Student: The target is a putative pre-16S rRNA nuclease from the Microgenomates group.

Target sequence: MLLGIDYGLRNIGLAVSEGDFATPIGTVKVKNVKEALTAVSQIVSKWDISKIVVGVSEGKSKASALAFGTKLKSMLTLPLDYIDETLSSHEARTLRTKNRLEKDKEHAQAAAVILQRWLDSRSEI

Starting minibinder: SEARREWESFSPAEQRRLIREVRRSPDRRLVRRLRPRLMVLEGQVEQAEAAAAGDDDGGGPRIEFSVDAFPDPDAFFQILADAARAAQ

This is the structural model for those sequences.
Amino acid sequence: MLLGIDYGLRNIGLAVSEGDFATPIGTVKVKNVKEALTAVSQIVSKWDISKIVVGVSEGKSKASALAFGTKLKSMLTLPLDYIDETLSSHEARTLRTKNRLEKDKEHAQAAAVILQRWLDSRSEI
Amino acid sequence: SEARREWESFSPAEQRRLIREVRRSPDRRLVRRLRPRLMVLEGQVEQAEAAAAGDDDGGGPRIEFSVDAFPDPDAFFQILADAARAAQ
């Protein structure tokens, strides 16, 4: 199963796929990168994850997402790729301003978009 | 939706039994498509069981599972309701 991650300093969005379609699964609230690594490691074991995809966007979160991915890759010895969220940040910004009431859904759905974009980019079809 | 309300009315033990029944369906393509969603429900059931047992001393971060983030969650719960009736 593949794991998509919307990494943030305080909230981690999560999605999974059996190979064709990304499914949003939930969010983890974290205080630091150690808690984020712990949470993802538990998911990788319980959900039998074989590949990780991390979203990376321009701005303040880019360096921390890359550092997180580097640490994950060294800990889990799994294939890990990045997806550039910057191309869709205009669309995501518009949706985000409308969905103040359910922020936790927003992070899980963002992770599904990240993973689905990787799935779509992998195929010439 | 009525199917979602029916699901929510079941005990955690009944919910786990229903998840197992869906996993055992002979329609293997359907089960494969539903597997991520079933795993989310299973996670919610496990958390509800832990809360009922008063076992909330677990350190570390918890996943806040969200069925509302699924595309068309009412259709998913209808499949569960249909599986429950077929098992009778």
């Amino acid at each position: 199963m593949l794991l998509g991650i919307d990494y943030g300093l305080r909230n981690i969005g999560l999605a999974v796929s059996e190979g064709d379609f990304a499914t949003p699964i939930g969010t983890v609230k974290v205080k630091n990168v150690k808690e984020a690594l712990t949470a993802v490691s538990q998911i990788v074991s319980k959900w039998d994850i074989s590949k990780i995809v991390v979203g990376v966007s321009e701005g303040k979160s880019k360096a921390s997402a890359l550092a997180f991915g580097t640490k994950l890759k060294s800990m889990l010895t799994l294939p890990l790729d990045y997806i550039d969220e910057t191309l869709s940040s205009h669309e995501a910004r518009t949706l985000r301003t409308k969905n103040r009431l359910e922020k936790d859904k927003e992070h899980a759905q963002a992770a599904a978009v990240i993973l689905q974009r990787w799935l779509d980019s992998r195929s010439e079809i | 939706s009525e199917a979602r309300r029916e699901w929510e009315s079941f005990s955690p033990a009944e919910q786990r039994r229903l998840i197992r029944e869906v996993r055992r369906s002979p329609d293997r393509r359907l089960v494969r498509r539903l597997r991520p969603r079933l795993m989310v429900l299973e996670g919610q059931v496990e958390q509800a069981e832990a809360a009922a047992a008063g076992d909330d001393d677990g350190g570390g971060p918890r996943i806040e599972f969200s069925v509302d983030a699924f595309p068309d969650p009412d259709a998913f719960f209808q499949i569960l309701a249909d599986a429950a009736r077929a098992a009778q």

All structures and binding outcomes here are computed, and none is measured. What verdict would you give G43E, where the binder's helix 3 glycine makes no steady target contact?

Tutor: Favourable; predicted binding goes up, and this becomes the baseline. Glu43 forms a salt bridge with target Lys46, hydrogen-bonds to target Trp47 and lies against both. It probably gives the helix an extra anchor.

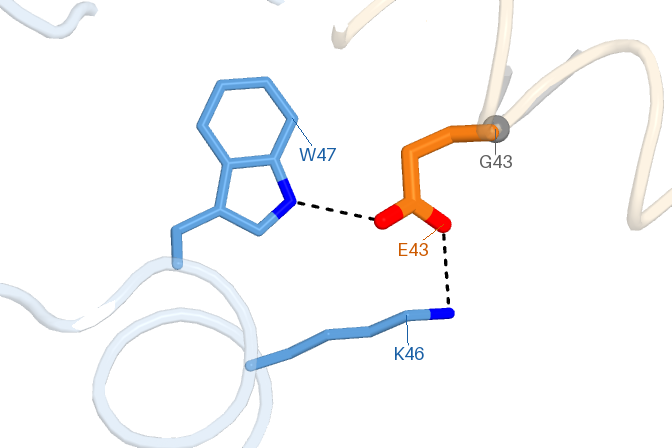
G43E beside target Lys46 and Trp47, with the old side chain gray, the new one orange and target residues blue. Throughout, dashed lines are the polar contacts of just the one model drawn; some don't hold up in repeat predictions, and the text doesn't count them.

Student: Binder Phe65, in a loop, rests against target Ile25, Ile43 and Trp47. Is F65L something I'd regret ordering?

Tutor: Probably; predicted binding gets far worse. Leucine only grazes target Ile25 and Gly26, and binder Glu43 loses its hold on Trp47. This hydrophobic patch seems to need the ring's reach.

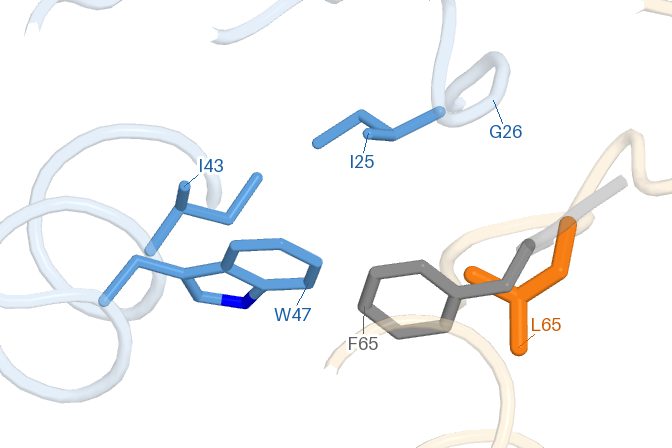
F65L with target Ile25, Gly26, Ile43 and Trp47.

Student: In that loop, Glu64 makes a backbone hydrogen bond to target Thr27 and sits near the like-charged Asp104, while Ala69 touches target Pro24 and Lys105. What happens to affinity with E64K and A69L?

Tutor: Predicted affinity falls, although Lys64 gains a salt bridge to target Asp104 and Leu69 adds contact with target Gln109. Leucine may be too bulky there, but the two effects can't be separated.

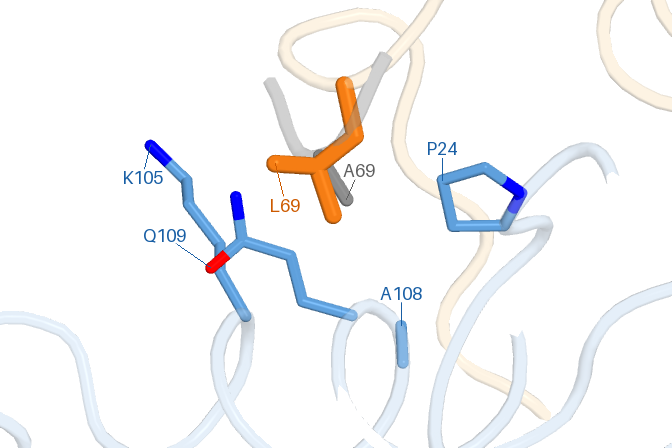
A69L with target Pro24, Lys105, Ala108 and Gln109.

Student: Neither Arg33 nor Gln44 in helix 3 has a steady target contact. What is your verdict on R33E with Q44A?

Tutor: Favourable; modelled binding goes up, and both join the baseline. Neither new residue makes a steady contact. Elsewhere, binder Ala69 gains a backbone hydrogen bond to target Gln109 while some packing is lost, so the contacts don't clearly explain the gain.

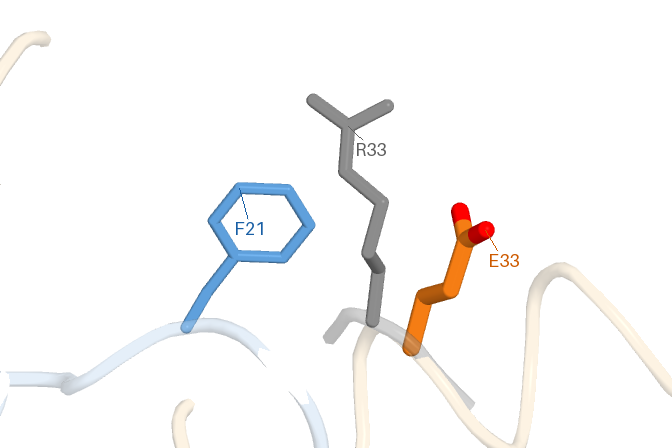
R33E with target Phe21.

Student: Would I regret E43F, replacing the glutamate bonded to target Lys46 and Trp47?

Tutor: Probably; computed binding is much worse. Phenylalanine touches both residues but makes neither polar bond. The pose shifts, and binder Glu64 loses its backbone bond to target Thr27. Packing alone apparently can't replace the glutamate.

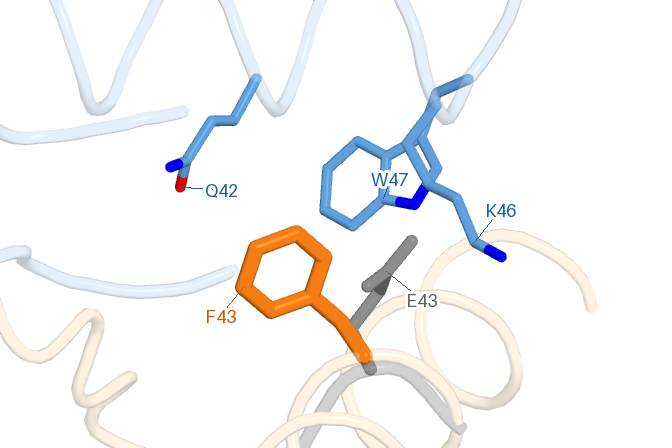
E43F with target Gln42, Lys46 and Trp47, the old binder laid onto the new pose.

Student: What happens to affinity with E43Y and E64Y, replacing that same glutamate and the one beside target Thr27 and Asp104?

Tutor: It is predicted to fall. Tyr64 keeps the backbone bond and leans on target Lys29. Tyr43 touches target Lys46 and Trp47 without the polar bonds, a plausible cause given E43F.

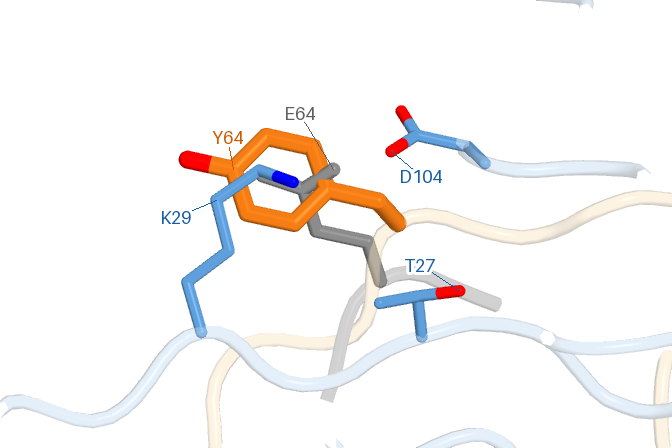
E64Y with target Thr27, Lys29 and Asp104.

Student: Arg35 in helix 3 forms a salt bridge with target Glu18. How do you judge R35F?

Tutor: Unfavourable; predicted binding goes down. The ring lies against target Met1 and Glu18, but that probably doesn't repay the lost charge pairing.

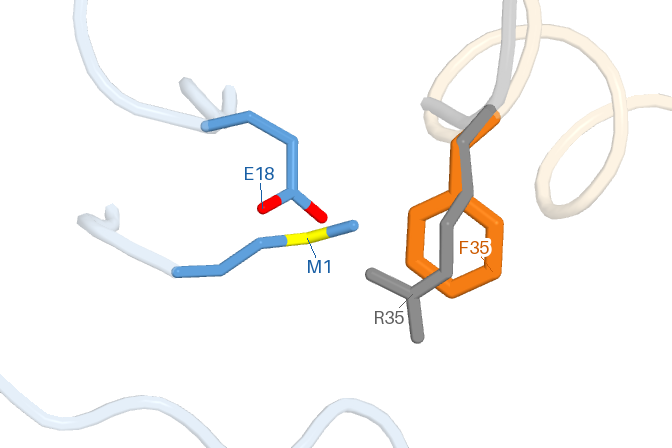
R35F with target Met1 and Glu18.

Student: Binder Val40 touches target Ile25 and Trp47, Glu46 pairs with target Lys46, and loop residue Pro61 sits against target Glu35, Thr38 and Ala39. Would I regret combining V40R, E46K and P61Q?

Tutor: Very likely; predicted binding drops sharply. Arg40 and Gln61 hydrogen-bond to the target backbone at Ile25 and Ala39, respectively. But the salt bridge from binder position 46 disappears, Phe65 leaves target Ile43 and Trp47, and Ser66 loses its backbone bond to target Ile25. Those losses may outweigh the new bonds, though no single substitution can be blamed.

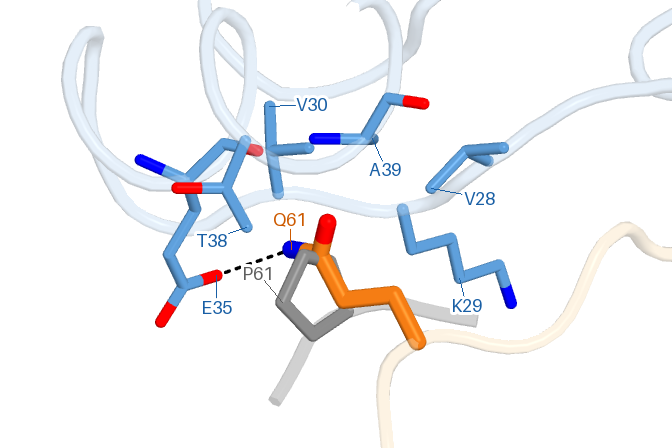
P61Q with target Val28, Glu35, Thr38 and Ala39.

Student: Glu21 in helix 2 has no steady contact, Glu64 remains near target Asp104, and Ser66 bonds to target Ile25 backbone to backbone. What do E21N, E64R and S66N do to affinity?

Tutor: Predicted affinity rises, and all three enter the baseline. Asn21 makes no steady contact, and Arg64 and Asn66 keep their backbone bonds. Arg64 forms a salt bridge with target Asp104, though it lies near the positive Lys29. Removing the acid-to-acid repulsion may help, but this variant doesn't isolate that.

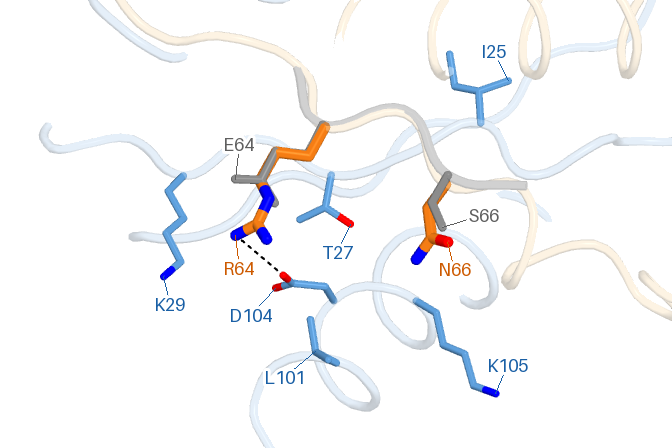
E64R and S66N with target Ile25, Thr27, Lys29 and Asp104.

Student: Binder Ile63 nestles against target Leu14 and Ile43. What is your verdict on I63F together with E43H and R64Y, which replace the partners of target Lys46, Trp47 and Asp104?

Tutor: Strongly unfavourable in the prediction. Phe63 keeps target Ile43 but trades Leu14 for Val28 and Ala39. His43 hydrogen-bonds to target Lys46 but leaves Trp47, and Tyr64 rests on target Lys29. Both salt bridges go, so several losses may add up.

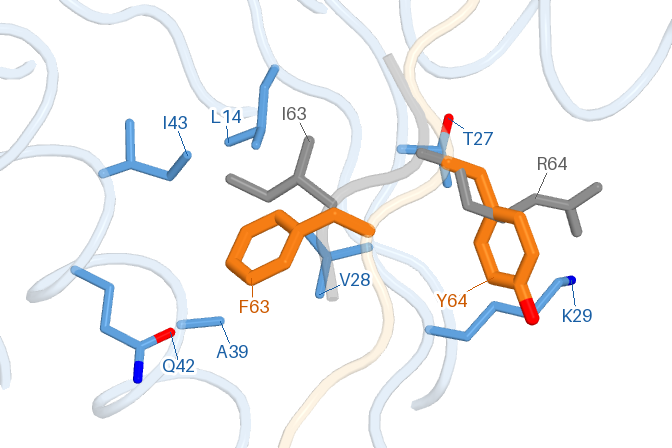
I63F and R64Y with target Leu14, Val28, Lys29, Ala39 and Ile43.

Student: Would I regret P61Y with N66V? The proline touches target Glu35, Thr38 and Ala39, and the asparagine bonds to Ile25's backbone.

Tutor: Probably; modelled binding is far worse. Tyr61 touches target Val28 and Ala39, while Val66 keeps the backbone bond and adds target Asp104 and Lys105. Binder Phe65 loses target Ile25 and Ile43, suggesting that the loop sits less well.

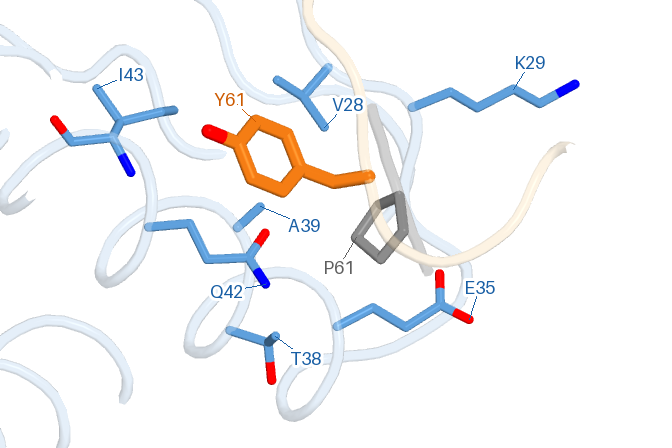
P61Y with target Val28, Glu35, Thr38 and Ala39.

Student: Binder Ala69 touches target Pro24 and Lys105, and its backbone bonds to Gln109. What happens to affinity with A69G?

Tutor: Computed affinity falls steeply. The hydrogen bond survives, but both packing contacts vanish. The methyl group probably fills a small space, and glycine may also loosen the loop.

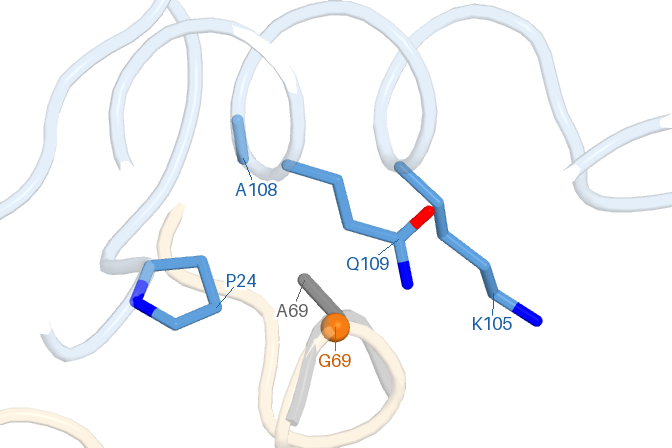
A69G with target Pro24, Lys105, Ala108 and Gln109.

Student: How do you judge R64Q, given the arginine's salt bridge to target Asp104 and closeness to Lys29?

Tutor: Neutral; predicted binding is about flat, and the baseline keeps arginine. Glutamine retains the backbone bond to target Thr27 and sheds both charge interactions. The salt bridge seems dispensable, perhaps because repulsion from Lys29 offsets it.

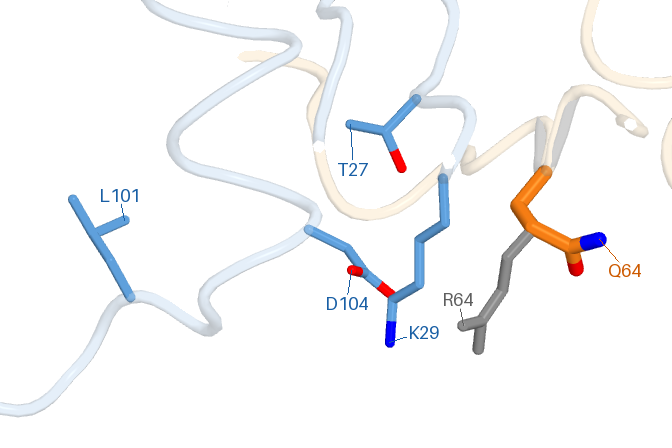
R64Q with target Thr27, Lys29, Leu101 and Asp104.

Student: Binder Arg62 only brushes target Thr27 and Val28. Would I regret R62W with R64L, again replacing Asp104's partner?

Tutor: Probably; predicted binding gets worse. Trp62 makes only glancing contact, and Leu64 keeps just the backbone bond. Since glutamine manages without the salt bridge, the cost may come from hydrophobic side chains that find little to bury against.

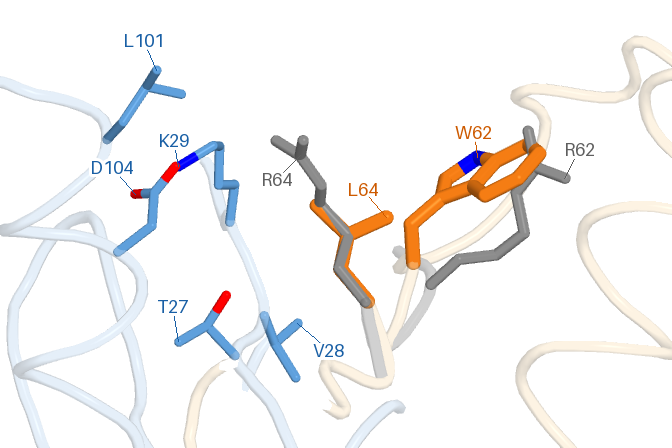
R62W and R64L with target Thr27, Val28, Lys29 and Asp104.

Student: What happens to affinity with E43D, R62S and P71N? Glu43 holds target Lys46 and Trp47, Arg62 skims the target, and loop residue Pro71 has no steady contact.

Tutor: The prediction is a large fall. Ser62 and Asn71 engage little or nothing. Asp43 keeps both polar bonds but no longer packs against target Trp47, and binder Phe65 loses target Ile25. Glutamate's length may matter, though the other substitutions could also contribute.

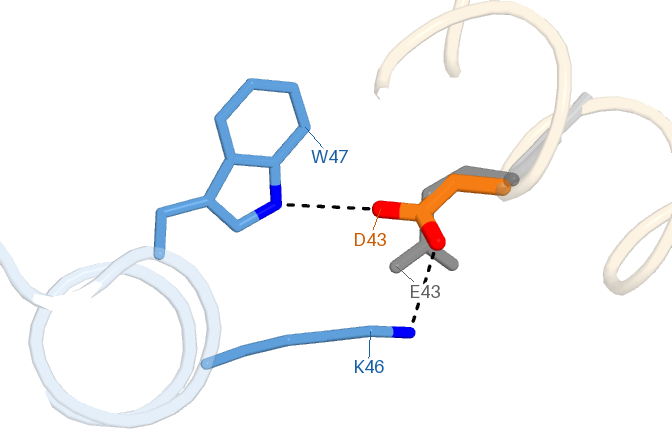
E43D with target Lys46 and Trp47.

Student: What is your verdict on R62E with F65E, replacing the lightly touching arginine and the ring against target Ile25, Ile43 and Trp47?

Tutor: Very unfavourable for predicted binding. No reliable pose emerges, so new contacts can't be described. A charge on that hydrophobic patch is the likeliest cause, given F65L, but R62E may contribute.

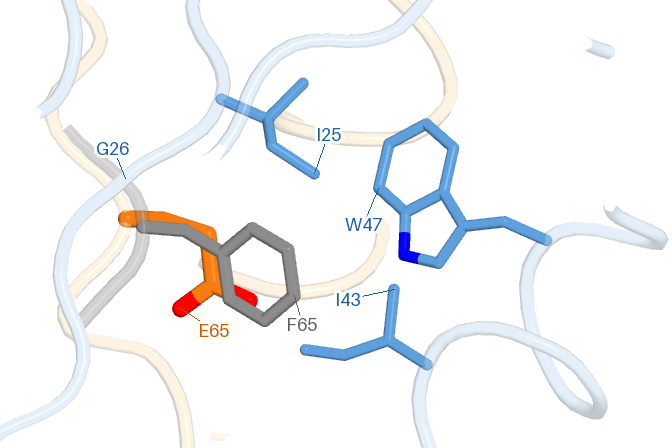
F65E with target Ile25, Gly26, Ile43 and Trp47.

Student: Which design is best overall?

Tutor: The baseline carrying E21N, R33E, G43E, Q44A, E64R and S66N. It is predicted to bind far better than the start, with a confidently modelled interface.

Final sequence: SEARREWESFSPAEQRRLIRNVRRSPDRRLVRELRPRLMVLEEAVEQAEAAAAGDDDGGGPRIRFNVDAFPDPDAFFQILADAARAAQ

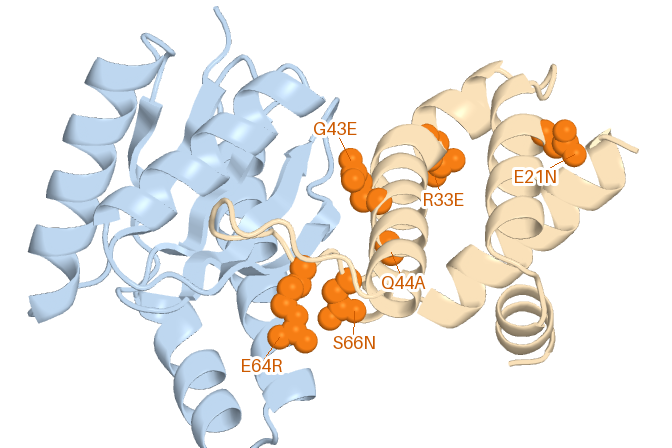
The final complex, with the target pale blue, the binder pale orange and side chains that differ from the start as orange spheres.

Student: What does this target want from a binder?

Tutor: The predictions favour a loop whose backbone pairs with target Thr27 and Ile25 through binder positions 64 and 66. Around these, they favour an aromatic Phe65 on target Ile25, Ile43 and Trp47, and a small Ala69 against Pro24 and Lys105. Binder Pro61 and Ile63 look worth keeping, though they change only alongside other substitutions. At position 64, arginine and glutamine do about equally well.

On helix 3, the predictions favour Glu43 for target Lys46 and Trp47, and Arg35 for target Glu18, with binder Met39 and Val40 supplying hydrophobic contact. They argue against trading those salt bridges for aromatic rings, shrinking or charging Phe65, and reducing Ala69 to glycine.